Student: The target is a site-specific recombinase from Lactobacillaceae, related to the DNA invertase Pin.

Target sequence: MAKIGYARVSTRDQNLARQIEQLHDAGVNKIFQEKLSGKNADRPQLKAMLDYIRDDDEVVVLSLDRLGRNSHDLTDIIETIRHRGAQLNVLNLPSFASIEDPNLRNW

Starting nanobody, numbered sequentially: QVQLQESGGGLVQPGGSLRLSCAASGSITDDNNVGWYRQAPGKQREPVAISLVGVGIKYAEPVKGRFTISRDNAQNKVYLQMNSLKPEDTAVYYCWLSSIRSGAESWGQGTQVTVSS

Backbone model:
């Protein structure tokens, strides 16, 4: 089991270092990180992460808006994570303890 | 920034029911996470029921089977139906909403629920 982080900022939103620090504080030691520009909406690090994850891995993001851009996009990404047998942990749920979902960490 | 206002709290006997409502000042869409949190005196705020985009609805274990979250996007409202209430459900209940498009987050002011004989 590996804890794999994904971090994303736009050029306007700008503290990737803070996101990385929060992921490290959560015990993540492999991070796929992107800074998206207006010219290139491709997410090569997201694609790389989805190819990297395996059964029993945990994907960690600060919030769902870092992972997906809208409900359709998020549904596709989360289904891919589930298909790989991995779990999703979302850190910025307030008072986060655990969530009982096979693809989310305990609430 | 969307503003949220809860209503429907109050005093109720053990075993009773309440329905909380949360009115949003702006649109609620399928790109919003919505939820209810609670805070008892001297304790930290904890999730009760949340509906997460792409994931679905999750309930805290102590309320599973007794509470139901729902929403009405056309009326910009979120609801919590609370059945079989117990004294340990006594808390201030907060409505929560966030956007997966912007990351913006909103909290209501809270509504008191007291379950007591």
């Amino acid at each position: 089991m590996a804890k794999i982080g994904y971090a994303r900022v736009s050029t306007r939103d700008q503290n990737l270092a803070r996101q990385i620090e929060q992921l490290h504080d959560a015990g993540v030691n492999k991070i796929f990180q992107e800074k998206l520009s207006g010219k290139n909406a491709d997410r090569p690090q997201l694609k790389a992460m989805l190819d990297y994850i395996r059964d029993d891995d945990e994907v960690v993001v600060l919030s769902l808006d870092r992972l997906g851009r809208n409900s359709h996009d998020l549904t596709d990404i989360i289904e891919t994570i589930r298909h790989r047998g991995a779990q999703l942990n979302v850190l910025n749920l307030p008072s986060f303890a655990s969530i009982e979902d096979p693809n989310l960490r305990n609430w | 920034q969307v503003q949220l206002q809860e209503s429907g709290g109050g005093l109720v006997q053990p075993g009773g029911s309440l329905r909380l409502s949360c009115a949003a000042s702006g649109s609620i869409t399928d790109d919003n996470n919505v939820g209810w949190y609670r805070q008892a005196p001297g304790k930290q705020r904890e999730p009760v029921a949340i509906s997460l985009v792409g994931v679905g609805i999750k309930y805290a274990e102590p309320v599973k089977g007794r509470f139901t979250i729902s929403r009405d996007n056309a009326q910009n409202k979120v609801y919590l139906q609370m059945n079989s209430l117990k004294p340990e459900d006594t808390a201030v209940y907060y409505c929560w909403l966030s956007s997966i498009r912007s990351g913006a987050e909103s909290w209501g002011q809270g509504t008191q629920v007291t379950v007591s004989s």

Tutor: None of these binders has been made or tested, so every structure and binding effect is a prediction.

Student: The first trial mutates the binder with N33S, S99T and G103A. Is that an improvement or a regression?

Tutor: A predicted regression. N33 in CDR1 only grazes the target's L64, and S99 and G103 in CDR3 graze its D65. The variant has no reliable pose, and such faint contacts don't explain why.

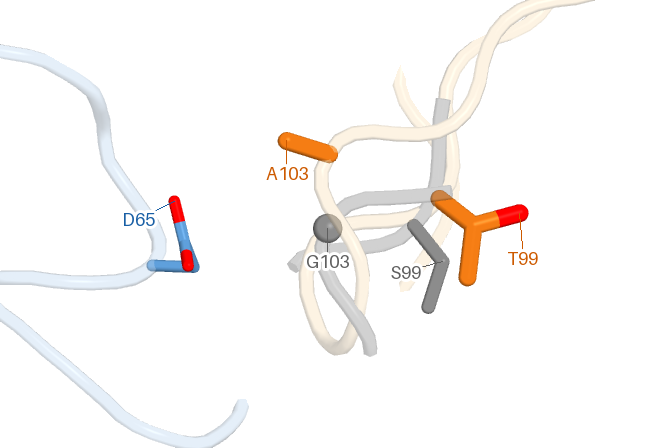
Binder mutations G103A and S99T by target D65, with old side chains gray, new ones orange and target residues blue. These views use one predicted model apiece and draw its polar contacts as dashes; a bond that most other predictions lack is treated as absent in the text.

Student: Do V55D and K58N in CDR2 enhance affinity over the incumbent, the best design so far?

Tutor: No, predicted affinity is diminished. V55 lies near the target's I78 and R82, and K58 rests against its W107. With no dependable new pose, I can only infer that a charge beside I78 or a shorter side chain at 58 is unwelcome.

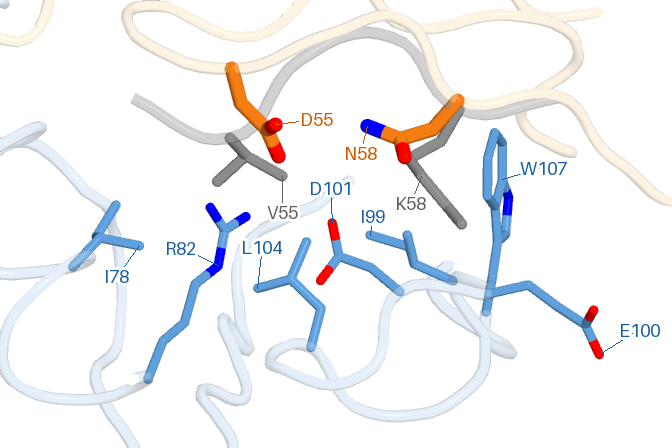
V55D and K58N, overlaid on the incumbent's pose, near target I78, R82 and W107.

Student: How would you describe the impact of D31P and L52H?

Tutor: Negative, most likely, and the modelled placement becomes uncertain. D31 in CDR1 touches the target's N70 and hydrogen-bonds to S71, including its backbone, which proline's side chain cannot do. Histidine also brings polarity where L52 in CDR2 meets the target's L93. Either could matter.

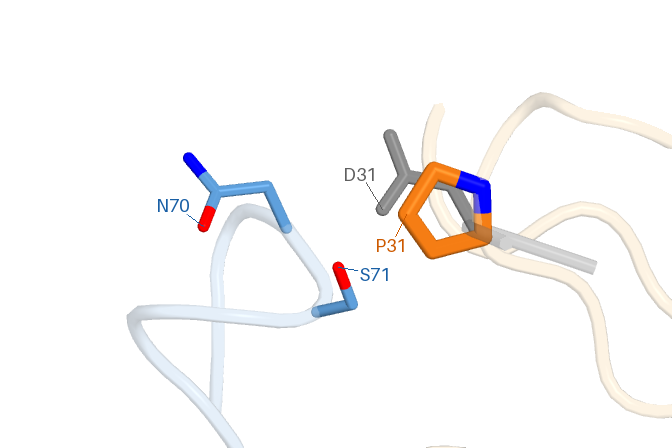
D31P, overlaid on the incumbent's pose, beside target N70 and S71.

Student: Does the binder bind better with D31V and G103L?

Tutor: No, worse in the prediction, with no settled pose. Valine cannot supply D31's side-chain hydrogen bonds, while leucine adds bulk near the target's D65. Their effects can't be separated.

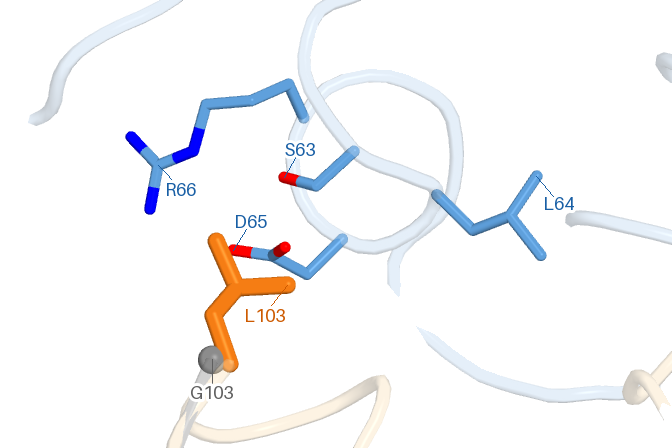
G103L, overlaid on the incumbent's pose, near target L64, D65 and R66.

Student: Do D30Q, I100S and R101Q strengthen binding?

Tutor: No, computed binding gets weaker, and the pose is doubtful. Binder D30 only brushes the target's S71, and R101 its R69 and N70. I100 in CDR3 sits against target N70 and L74, so shrinking it to a polar serine is a plausible, unproven cause.

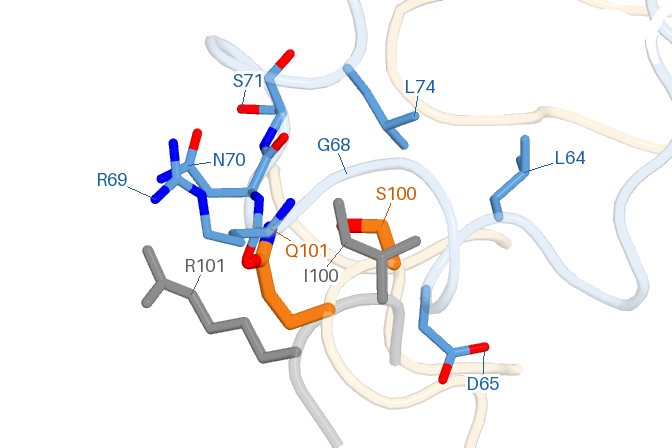
I100S and R101Q, overlaid on the incumbent's pose, near target R69, N70 and L74.

Student: Are N32Y, V53I and K58Q an improvement or a regression?

Tutor: A regression, as modelled. Binder N32 has no lasting contact, V53 lies against the target's S71 and L74, and K58 against its W107. The variant can't be placed reliably, so no single mutation takes the blame.

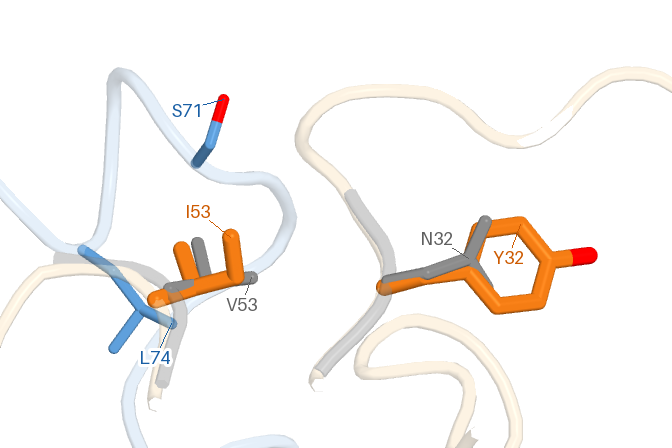
V53I and N32Y with target S71 and L74.

Student: Does V55L show enhanced affinity?

Tutor: Yes, predicted affinity is enhanced, and this becomes the incumbent. Valine only skims the target's I78 and R82, whereas leucine nestles against its L64, I78 and W107. The longer hydrophobic side chain apparently reaches a nonpolar patch, which would also fit aspartate faring poorly here. Binder L52 gains contact with target W107 as framework P47 loses it.

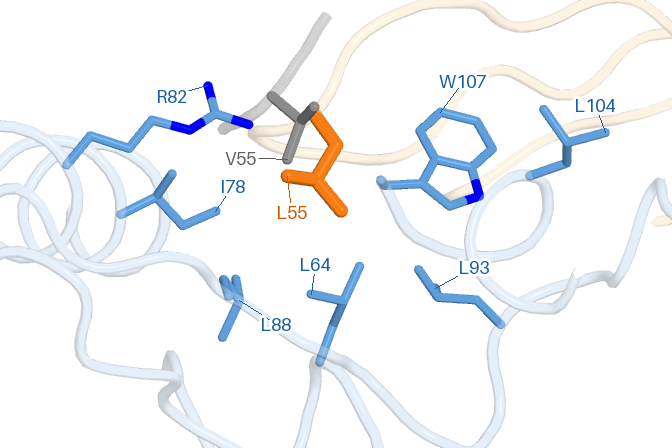
V55L among target L64, I78, R82 and W107.

Student: What impact does G56D have on that design?

Tutor: Strongly negative, most likely. G56 in CDR2 barely meets the target's W107, and the variant has no trustworthy pose. The loop may need glycine's flexibility, or aspartate may repel the target's nearby D101.

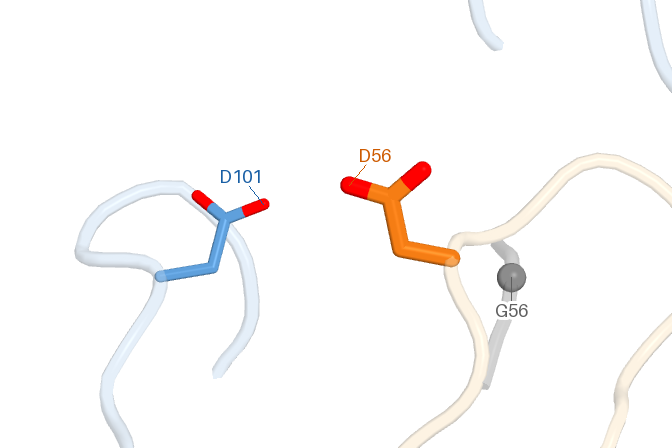
G56D near target D101.

Student: Is binding better with D31T, I50M and K58I?

Tutor: No, it is predicted to be much worse, with no clear placement. In the incumbent, CDR2's I50 contacts the target's P94, F96 and W107, while K58 lies along F96 and W107 and hydrogen-bonds to the backbone of target L104. Isoleucine's side chain can't make that bond, and D31's bonds are at risk too.

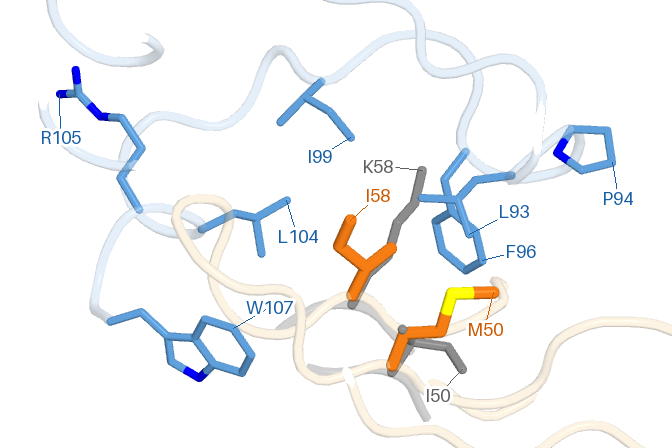
K58I and I50M near target P94, F96, L104 and W107.

Student: Does D31K alone strengthen binding?

Tutor: No, modelled binding gets far weaker, and the pose becomes unreliable. This isolates position 31. A short carboxylate can accept hydrogen bonds from the target's S71, whereas a long, positive lysine cannot, which probably explains the loss.

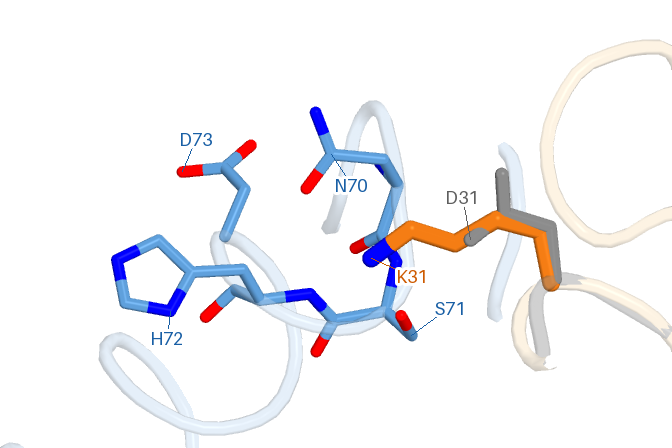
D31K, overlaid on the incumbent's pose, beside target N70, S71, H72 and D73.

Student: Are G54V, S98R and I100L an improvement or a regression?

Tutor: A predicted improvement, and all three carry forward. G54 hardly touches the target's T75 and I78, while valine packs against both and L74. S98 has no stable contact, but arginine forms a salt bridge with target D65. Leucine at 100 keeps isoleucine's contacts with target D65, N70 and L74 and adds L64, G68 and R69. Elsewhere, binder L55 and K58 pick up the target's I99 and A97 respectively, while L52 and L55 leave its W107. Each mutation could help, but none is isolated.

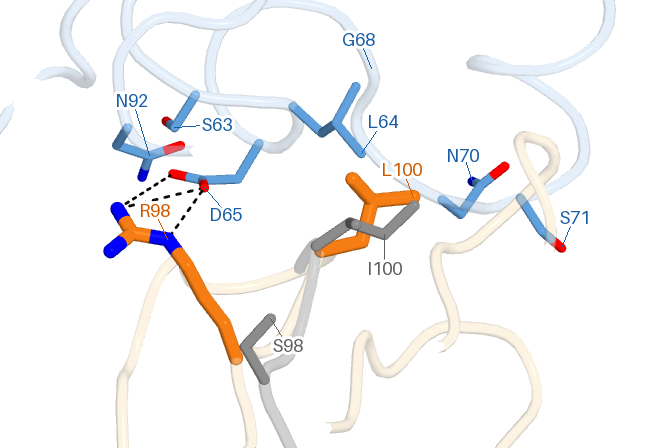
I100L and S98R near target L64, D65, G68 and N70.

Student: Do I50P and Y59N enhance affinity?

Tutor: No, expected affinity is sharply diminished, with no credible pose. Binder I50 rests on the target's P94 and F96, while Y59 just brushes F96. Proline could remove that packing and distort the binder's strand, though Y59N may contribute.

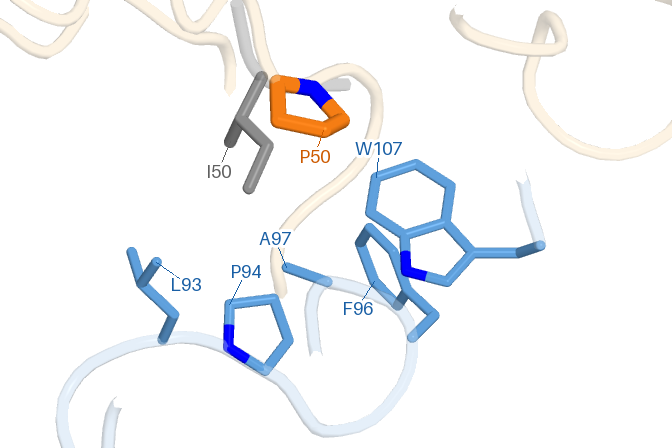
I50P, overlaid on the incumbent's pose, near target P94, F96 and W107.

Student: How do N33Y and V54W affect binding?

Tutor: Very negatively, most likely, and the placement is uncertain. Binder V54 already fits against the target's L74, T75 and I78, and N33 is close to its L64. Either large aromatic ring might crowd the interface.

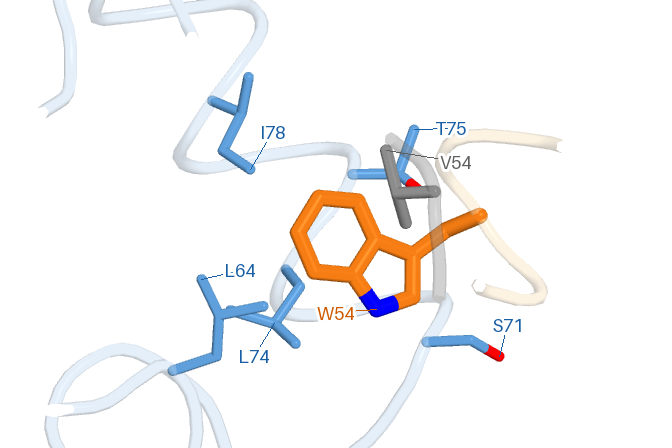
V54W against target L74, T75 and I78.

Student: Does the binder do better with N32D and N33S?

Tutor: Yes, predicted binding is better, making this the incumbent. Neither new residue holds a steady contact, and position 33 loses its light touch on target L64. Binder L52 and L55 regain the target's W107, while the I99 and A97 contacts go. Direct contacts don't explain the gain, though CDR1 may settle differently. N33S also appears in the first trial, so its value may depend on its companions.

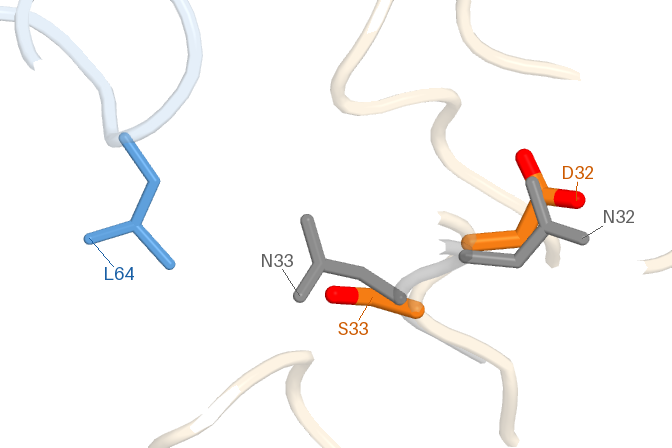
N33S and N32D near target L64.

Student: Do D31N, L55V and K58N strengthen binding?

Tutor: No, computed binding gets much weaker, without a convincing pose. Asparagine removes D31's charge beside target S71, valine undoes the extension toward target L64 and W107, and N58 shortens a side chain lying along target F96 and W107. Any of these could hurt.

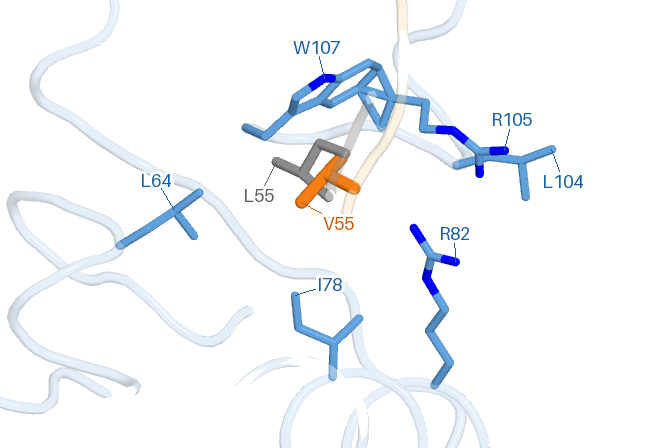
L55V near target L64, I78 and W107.

Student: Is W96V an improvement or a regression?

Tutor: A large predicted regression. W96 in CDR3 only grazes the target's P94, and valine makes no steady contact. Although binder V53 gains target L74, I50 loses target P94 and F96, and framework A60 loses F96. The tryptophan may therefore support the surface that holds this target loop.

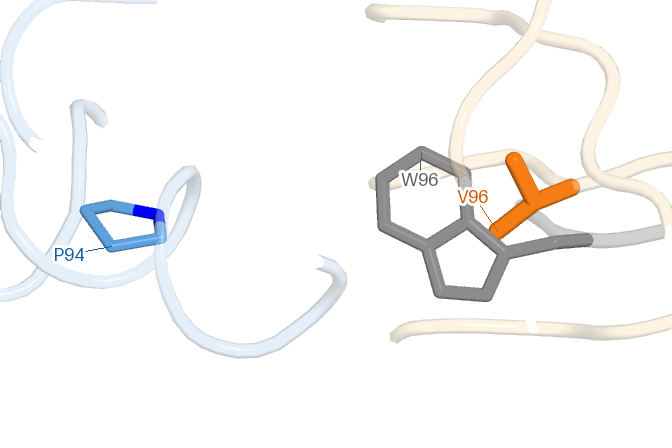
W96V beside target P94.

Student: Do D31K, L52I and V53R enhance affinity?

Tutor: No, predicted affinity is greatly diminished, and no pose is dependable. D31K is damaging even alone, so little can be concluded about reshaping L52, which meets the target's L93, P94 and W107, or enlarging V53 beside its S71.

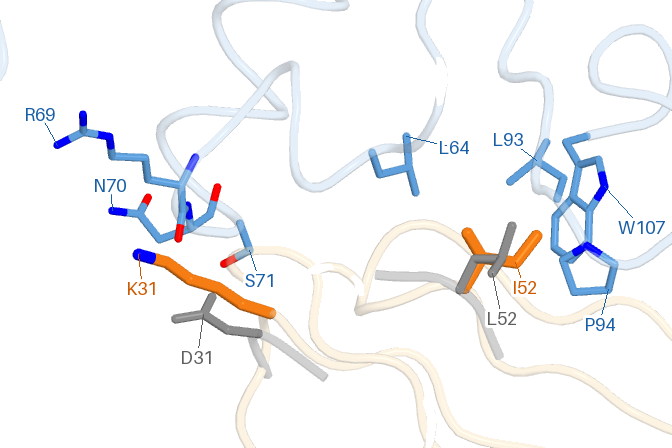
L52I and D31K, overlaid on the incumbent's pose, near target N70, S71, L93 and W107.

Student: Which design is best overall?

Tutor: The one carrying N32D, N33S, G54V, V55L, S98R and I100L. It is predicted to bind far better than the start, with moderate confidence in its interface.

Final sequence: QVQLQESGGGLVQPGGSLRLSCAASGSITDDDSVGWYRQAPGKQREPVAISLVVLGIKYAEPVKGRFTISRDNAQNKVYLQMNSLKPEDTAVYYCWLRSLRSGAESWGQGTQVTVSS

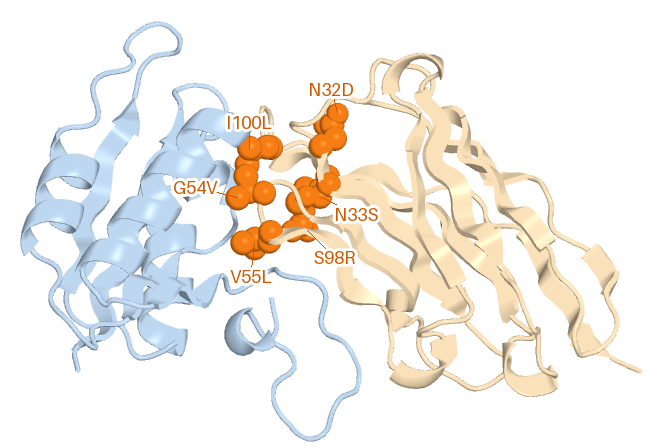
The final complex, with the target pale blue, the binder pale orange and side chains that differ from the start as orange spheres.

Student: What does this target want from a binder?

Tutor: The predictions favor aspartate at binder position 31, hydrogen-bonding to target S71, together with medium-sized hydrophobic side chains. Leucine at 55 reaches target L64 and W107 and is the only gain traced to a single mutation. Binder V53 and V54 meet the helix around target S71, and L100 spans target L64, D65, G68 to N70, and L74. Binder P47, I50, L52, K58 and A60 together cover the target's L93 to F96 loop and W107. R98's salt bridge is less certain, since it isn't among the final contacts.

The predictions also favor keeping binder G56 and W96, despite their slight direct contact. They argue against lysine at 31, aspartate at 56 and valine at 96. More tentatively, since these mutations come in groups, they disfavor other replacements for D31 or K58, proline at 50, large aromatics at 33 or 54, and small polar side chains at 55 or 100.